Minibinder substitutions against a lysophospholipase L1-like esterase

The target is a lysophospholipase L1-like esterase from Cytophagales.

Target sequence: MKLYQIAVLFCMLACGGSQSPGPSASAGPETPDERSKPHYLALGDSYTIGQSVAPDERWPVILADELKKAGKPIATPQIIARTGWTTRNLLDALEQSPAEGTFDLVSLLIGVNNQYQGRNKEEYRVEFRQLLQKSIAYAGDDAGNVFVLSIPDWGVTAMGEGNRDHIAAEIDSFNAIGKDECDKLKVVFIDITGISRTALNDPSMIAGDQLHFSGKMYRLWVNEALSRVKQLF

Starting binder sequence: VDYTADELRTMIVNTRRALERGSAPPFSPEQGEDDLEDVDTAEEDSPENREQVRSAGEQMLRQLRAMLAKRLAEQ

In silico complex, binder last:
Amino acid sequence: MKLYQIAVLFCMLACGGSQSPGPSASAGPETPDERSKPHYLALGDSYTIGQSVAPDERWPVILADELKKAGKPIATPQIIARTGWTTRNLLDALEQSPAEGTFDLVSLLIGVNNQYQGRNKEEYRVEFRQLLQKSIAYAGDDAGNVFVLSIPDWGVTAMGEGNRDHIAAEIDSFNAIGKDECDKLKVVFIDITGISRTALNDPSMIAGDQLHFSGKMYRLWVNEALSRVKQLF
Amino acid sequence: VDYTADELRTMIVNTRRALERGSAPPFSPEQGEDDLEDVDTAEEDSPENREQVRSAGEQMLRQLRAMLAKRLAEQ
Repeated sequence: MKLYQIAVLFCMLACGGSQSPGPSASAGPETPDERSKPHYLALGDSYTIGQSVAPDERWPVILADELKKAGKPIATPQIIARTGWTTRNLLDALEQSPAEGTFDLVSLLIGVNNQYQGRNKEEYRVEFRQLLQKSIAYAGDDAGNVFVLSIPDWGVTAMGEGNRDHIAAEIDSFNAIGKDECDKLKVVFIDITGISRTALNDPSMIAGDQLHFSGKMYRLWVNEALSRVKQLF
Repeated sequence: VDYTADELRTMIVNTRRALERGSAPPFSPEQGEDDLEDVDTAEEDSPENREQVRSAGEQMLRQLRAMLAKRLAEQ
């Protein structure tokens, strides 16, 4: 019931004139409730860090909340993502500053910036496979605890006007590569690209920056993913 | 979350610079030059992809200028 005896013994031994073993930085320790829950690592780009939406509207955070409501409580997600990241940027970030330990659930959503920058599709295949392998390692070498969301179609935003058909075809091509690599490694691939296309002519699906998706759209992605993700941990 | 006028001005400058270099414009004011991939490592690419990159830069300028004008009118 209470596993605080280790923490209590550690705290009692800190009285001897040395600094308490707690952190010297402003970051507080993880609460006992969070430590007891399965842990979730979300890897990606602006769509994962939630550019231009509130932190509680990021889709990994929405997913964690919906998993709790569905009887599968999970800790607050650890997010490794930045706006503008390609597969190479995410690989470099993980190589420079790896997440510590292993996780019970891992998600990957990456590749819109590869397409946006006109990057080579075979480059994406190689780097995406490397990211899948890192994701599986983070999941304790269990591909069954990893899932991928497909790349949303940014061509439906105002930014894509004039190029929507080209962008859509390119996003489909990158997603075909991502699905193929997921199938080879037995990683669940969840297609949200069609859902992202419902943002065409619907301003409620676009964030206030007119470039990224809203929290409302992110909830639709979570609704699509929830039943499958419940089974992964 | 709305960008400030200063953030929008930063993005306009960075987008103009990206257009001059023929590279994809940044998505947010937090992206600096160090956050962008080295464009000289790009493989040979199709004319359609290069045109998409250029067109995205011009479209972003149009949107950012409209957003700035709206932000300034709200003051």

All structures and binding outcomes here are computed predictions, and none is measured.

1. Variant p.Gln63Val is predicted to behave as an improved binder relative to the start. On binder helix 3, Gln63 only grazes target Ala158 and Gln210, whereas valine packs against target Met159 and Gln210. A compact nonpolar group probably suits the methionine, even though binder Gln59 loses its hydrogen bond to the backbone of target Ala158. This becomes the working design.

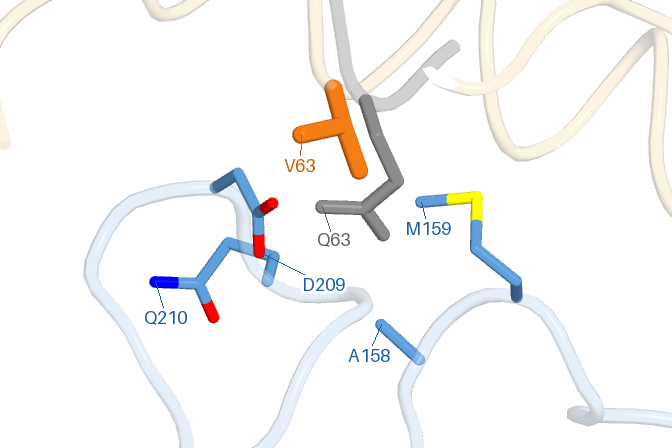
Binder p.Gln63Val beside target Ala158, Met159 and Gln210, with the old side chain gray, the new one orange and target residues blue. Each close-up shows one of several predicted models, with close polar atoms joined by dashes; the discussion ignores those that don't recur across predictions.

2. The p.Asp40Pro + p.Gln52Phe + p.Ala56Leu variant is predicted to form a far tighter complex than the working design. On helix 3, Phe52 gives up glutamine's hydrogen bonds to target Gln115, Tyr116 and His166, keeps the packing against Trp154, His166 and Ile167, and adds Asn163. Binder Leu56 reaches target Tyr116 as well as Trp154, while binder loop position 40 has no lasting contact before or after. The pose shifts, with binder Glu44 gaining a salt bridge to target Arg119. Larger nonpolar groups plausibly suit this aromatic patch, but no single substitution can be credited. All three carry forward.

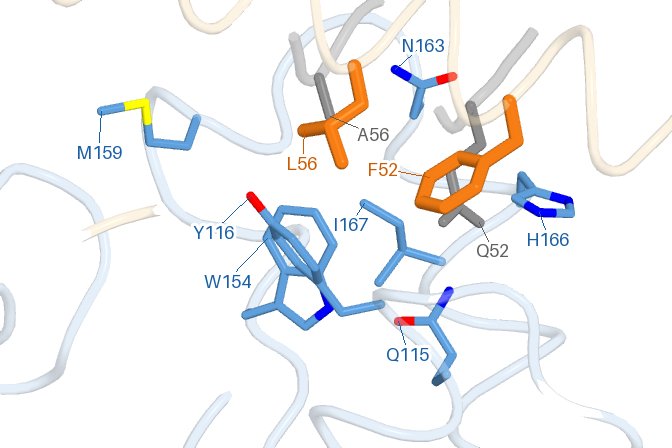
Binder p.Gln52Phe + p.Ala56Leu with target Tyr116, Trp154, Asn163, His166 and Ile167.

3. In the prediction, p.Glu37Pro renders the binder neither more nor less potent at binding the target. Neither residue at this helix 2 position holds a target contact, and the loss of packing between binder Phe27 and target His212 has no evident cost. The working design stays.

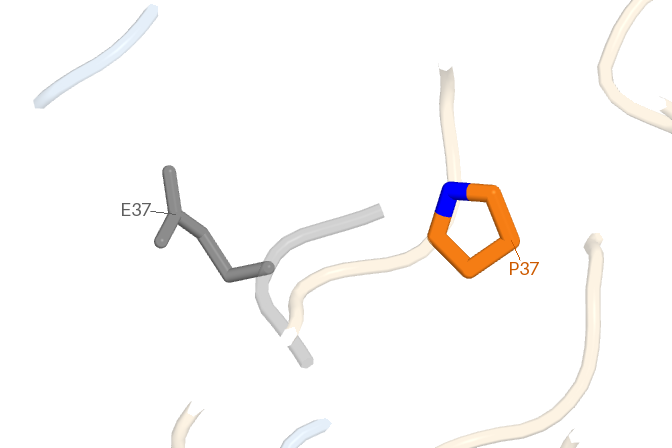
Binder p.Glu37Pro, with the old binder overlaid on the new pose and no target residue near enough to draw.

4. For the p.Pro25Asn variant, the predicted strength of binding shrinks sharply. The backbone hydrogen bond from this loop position to target Tyr116 disappears and the pose shifts. Binder Ala24 also leaves that tyrosine, and binder Phe27 leaves target Thr83 and Gly84. Proline restricts backbone rotation, so it may hold the loop in a shape that asparagine does not maintain. Pro25 is retained.

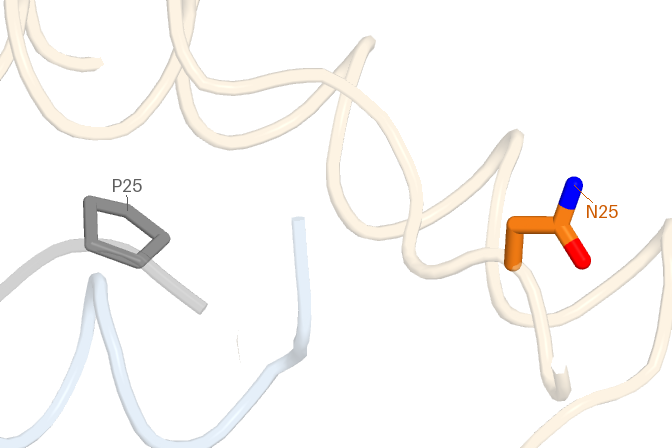
Binder p.Pro25Asn, with the old binder overlaid on the new pose and no target residue within drawing range.

5. When p.Phe27Gln is modeled, the complex with the target is stabilized. In the binder loop, phenylalanine lies against target Thr83, Gly84, Tyr116, Leu211 and His212. Glutamine still meets Thr83, Tyr116 and Leu211, and hydrogen bonds to target Asn113 and His212, suggesting that the site rewards a polar tip. The pose also moves: binder Asn49 gains a hydrogen bond to the backbone of target Gly118, and binder Glu44 loses its salt bridge. Gln27 joins the working design.

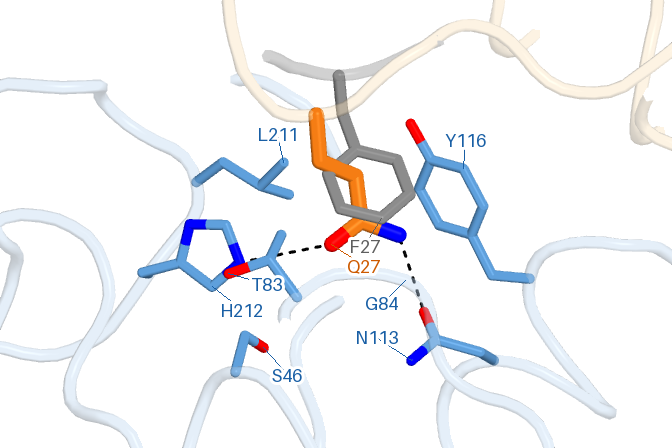
Binder p.Phe27Gln among target Thr83, Asn113, Tyr116, Leu211 and His212.

6. Variant p.Phe52Leu is expected to behave as a compromised binder. On helix 3, phenylalanine spans target Tyr116, Trp154, Asn163, His166 and Ile167, but leucine reaches only Asn163 and His166. Nonpolar character alone seems insufficient without the ring's breadth. The working design keeps Phe52.

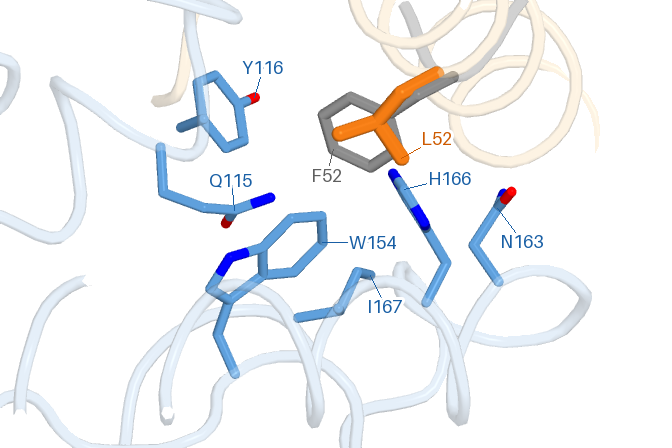
Binder p.Phe52Leu with target Tyr116, Trp154, Asn163, His166 and Ile167.

7. The computed complex between the target and the p.Met67Arg variant is about as tight as that of the working design. Methionine on helix 3 rests against target Asp209 and Gln210. Arginine keeps Asp209 and hydrogen bonds to its backbone, but loses Gln210. Binder Gln59 and Leu64 also lose packing with target Glu161 and Met159, respectively, so gains and losses may cancel. Met67 stays.

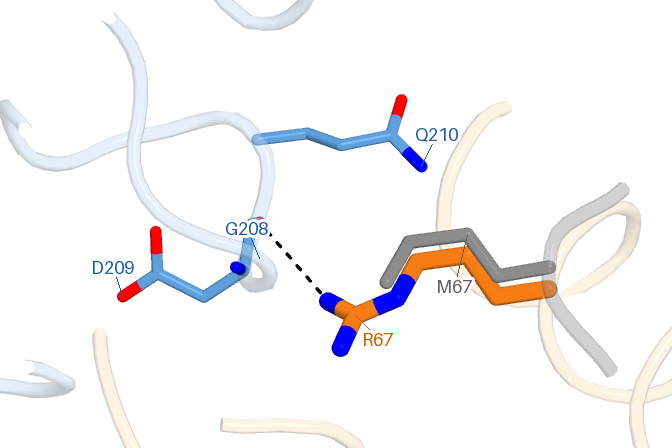
Binder p.Met67Arg beside target Gly208, Asp209 and Gln210.

8. The combination p.Gln27Asp + p.Glu33Asn + p.Phe52Arg is predicted to render the binder far less potent at binding the target. The variant cannot be placed reliably, so its contacts are unknown. Beforehand, binder Gln27 hydrogen bonds to target Asn113 and His212, binder Phe52 covers the aromatic patch, and Glu33 on helix 2 has no stable contact. Charge at the two engaged positions may be disruptive, but the effects cannot be separated. None carries forward.

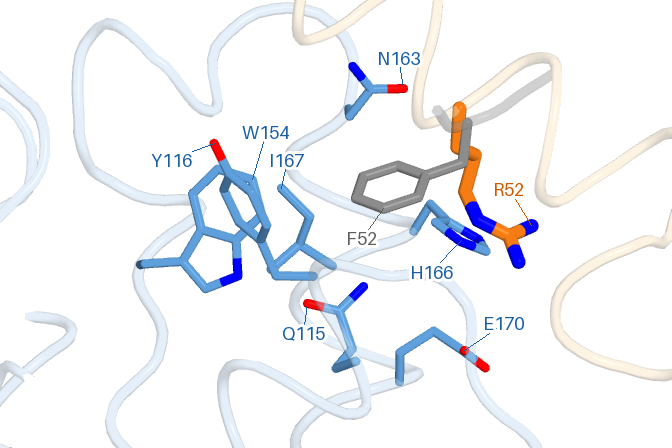
Binder p.Phe52Arg, with the variant overlaid on the earlier pose near target Tyr116, Trp154, His166 and Glu170.

9. For the p.Glu30Asn variant, the predicted strength of binding persists. This loop position makes no sustained target contact with either side chain, which may be why removing its charge matters little. The working design is unchanged.

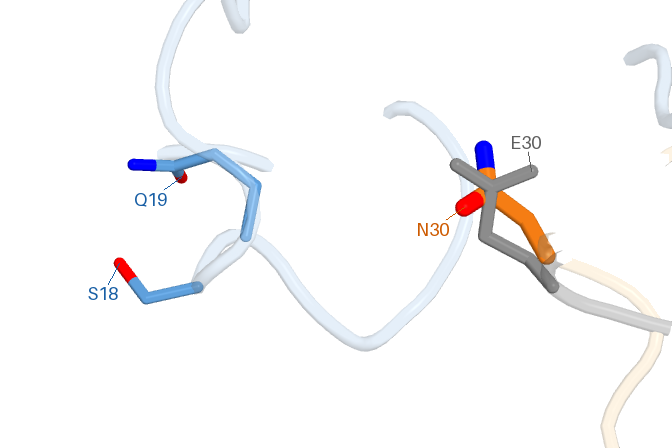
Binder p.Glu30Asn with target Ser18 and Gln19.

10. When p.Leu36Val is modeled, the complex is essentially unaffected. Neither residue engages the target steadily from this spot on helix 2, so the shorter side chain has no interface packing to lose. Leu36 stays.

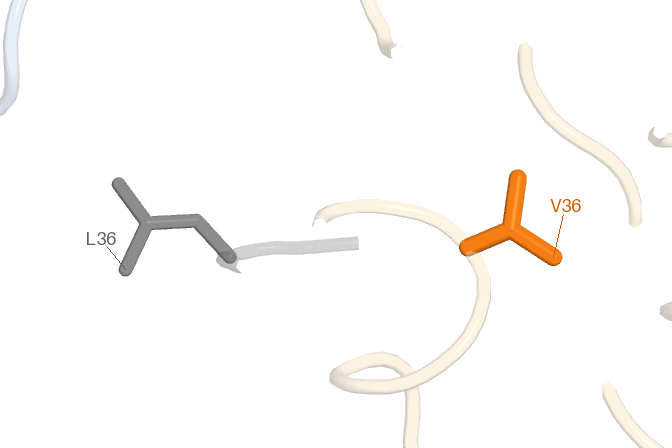
Binder p.Leu36Val, with the old binder superposed on the new pose and no target residue close enough to show.

11. Variant p.Ser28Tyr is predicted to behave as a binder equivalent to the working design. The loop serine only brushes target Gln51, while tyrosine packs against Gln51 and Thr83. The backbone of binder Thr41 also gains a hydrogen bond to target Arg119. These added contacts do not explain the flat outcome. Ser28 is kept.

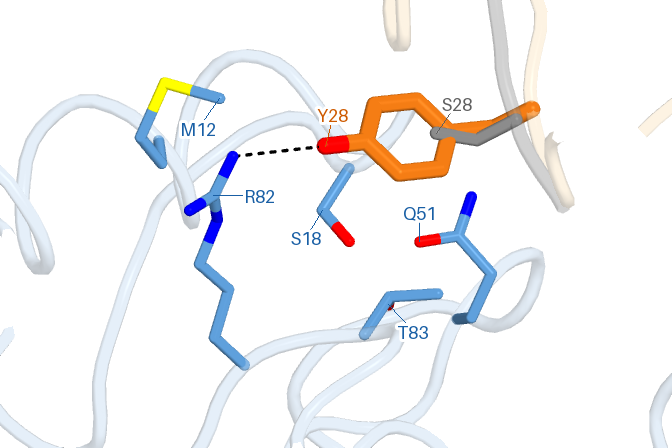
Binder p.Ser28Tyr near target Gln51, Arg82 and Thr83.

12. The p.Gln27Lys variant is expected to bind the target about as tightly as the working design. From the loop, lysine preserves the hydrogen bond to target Asn113 and the packing with Tyr116 and Leu211. It loses target Thr83 and touches His212 without a hydrogen bond. A flexible chain that can donate a hydrogen bond to Asn113 may be the useful feature both residues share. Gln27 remains.

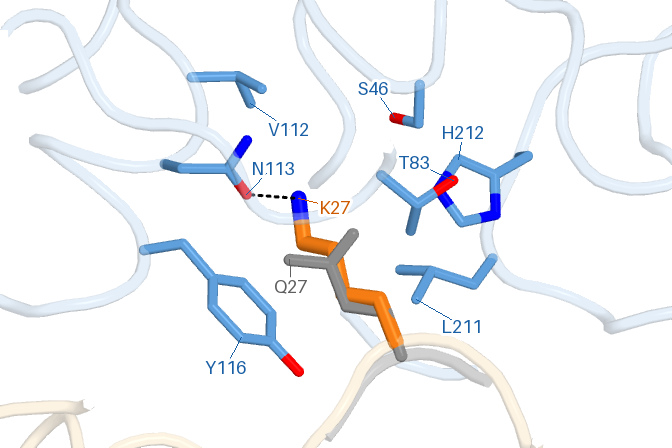
Binder p.Gln27Lys among target Asn113, Tyr116, Leu211 and His212.

13. As computed, p.Asp45Leu renders the binder more potent at binding the target. The loop aspartate has no lasting contact, whereas leucine settles against target Gly118. Glycine leaves its backbone accessible, which plausibly gives leucine a surface to cover. Binder Asp38 also gains a backbone hydrogen bond to target Arg119, and binder Pro40 now meets target Gln117. Leu45 enters the working design.

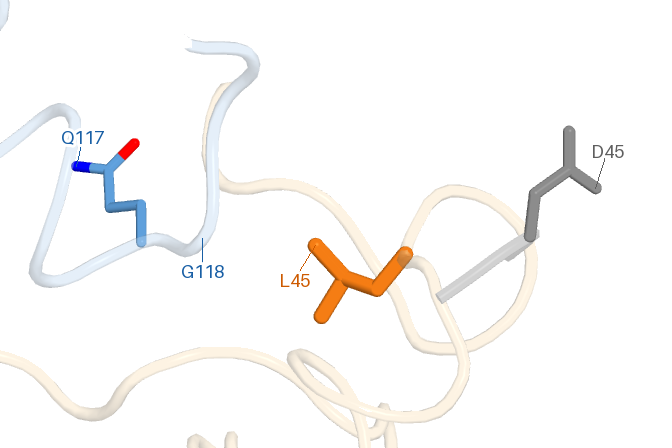
Binder p.Asp45Leu beside target Gln117 and Gly118, with the old binder overlaid on the new pose.

14. For the p.Pro25Ile variant, the modeled strength of binding shrinks. Isoleucine keeps the loop's backbone hydrogen bond to target Tyr116 but lacks proline's packing against it, and binder Pro40 parts from target Gln117. Together with design 4, this suggests that proline supplies both loop shape and a close fit to the tyrosine. Pro25 stays.

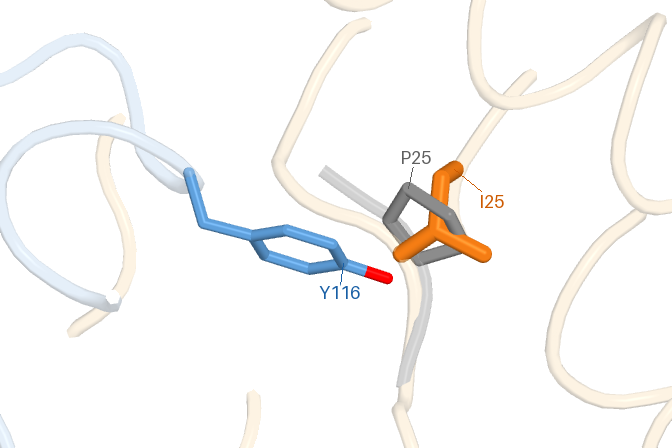
Binder p.Pro25Ile next to target Tyr116.

15. When p.Ser55Ala is modeled, the stability of the complex is about unchanged. Serine on helix 3 hydrogen bonds to target Asn163, which alanine scarcely reaches. The bond apparently contributes little, perhaps because water can replace it. The working design keeps Ser55.

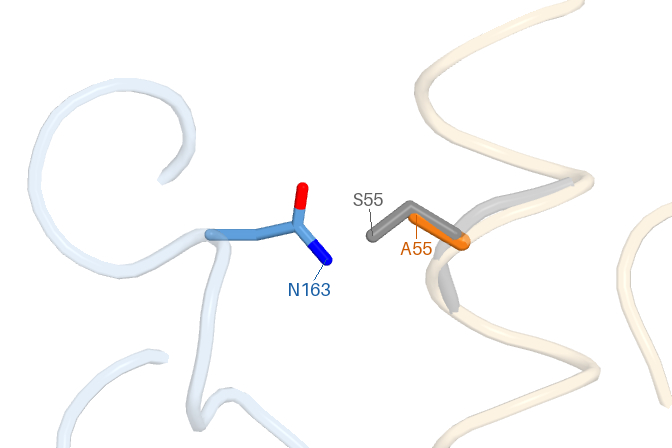
Binder p.Ser55Ala next to target Asn163.

16. Variant p.Glu48Arg is predicted to bind on a par with the working design. From helix 3, both side chains lie against target His166 and hydrogen bond to it. Histidine can donate or accept such bonds, which may explain why the charge reversal is tolerated. Glu48 is retained.

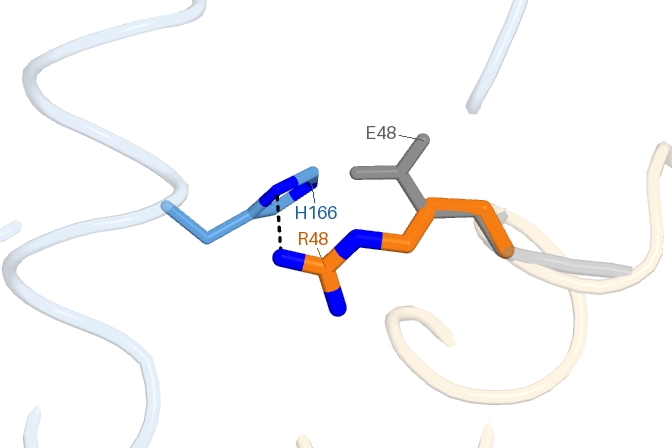
Binder p.Glu48Arg next to target His166.

The best overall is design 13, which carries p.Phe27Gln + p.Asp40Pro + p.Asp45Leu + p.Gln52Phe + p.Ala56Leu + p.Gln63Val. It is predicted to bind far better than the start, and its interface is modeled with confidence.

Final binder sequence: VDYTADELRTMIVNTRRALERGSAPPQSPEQGEDDLEDVPTAEELSPENREFVRSLGEQMLRVLRAMLAKRLAEQ

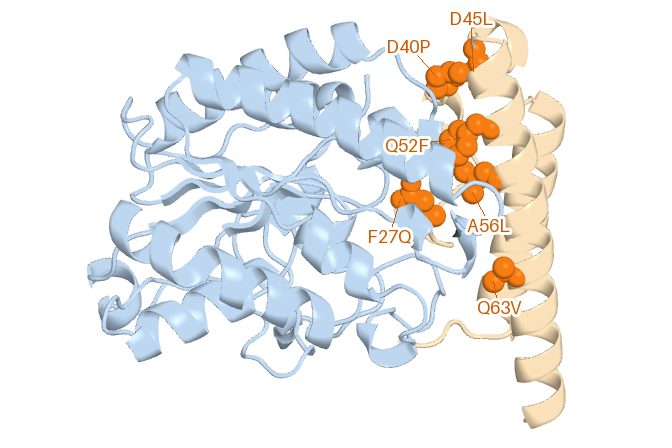
The whole final complex, with the target pale blue, the binder pale orange and side chains that differ from the start as orange spheres.

Against this target, the predictions favor a nonpolar face on binder helix 3. Position 52 does best with a broad aromatic ring against target Tyr116, Trp154 and Ile167. Binder Leu56 shares that patch, although its contribution is never isolated, and a compact nonpolar residue at binder position 63 suits target Met159. In the binder loops, the predictions favor proline at 25 against target Tyr116, a flexible hydrogen bond donor such as glutamine or lysine at 27 for target Asn113, and leucine at 45 over target Gly118.

They argue against replacing binder Pro25, trimming Phe52 to leucine, or combining Asp27, Asn33 and Arg52. The substitutions tried at binder positions 28, 30, 36, 37, 48, 55 and 67 leave predicted binding about level, so gaining or losing a contact is not enough to forecast an outcome.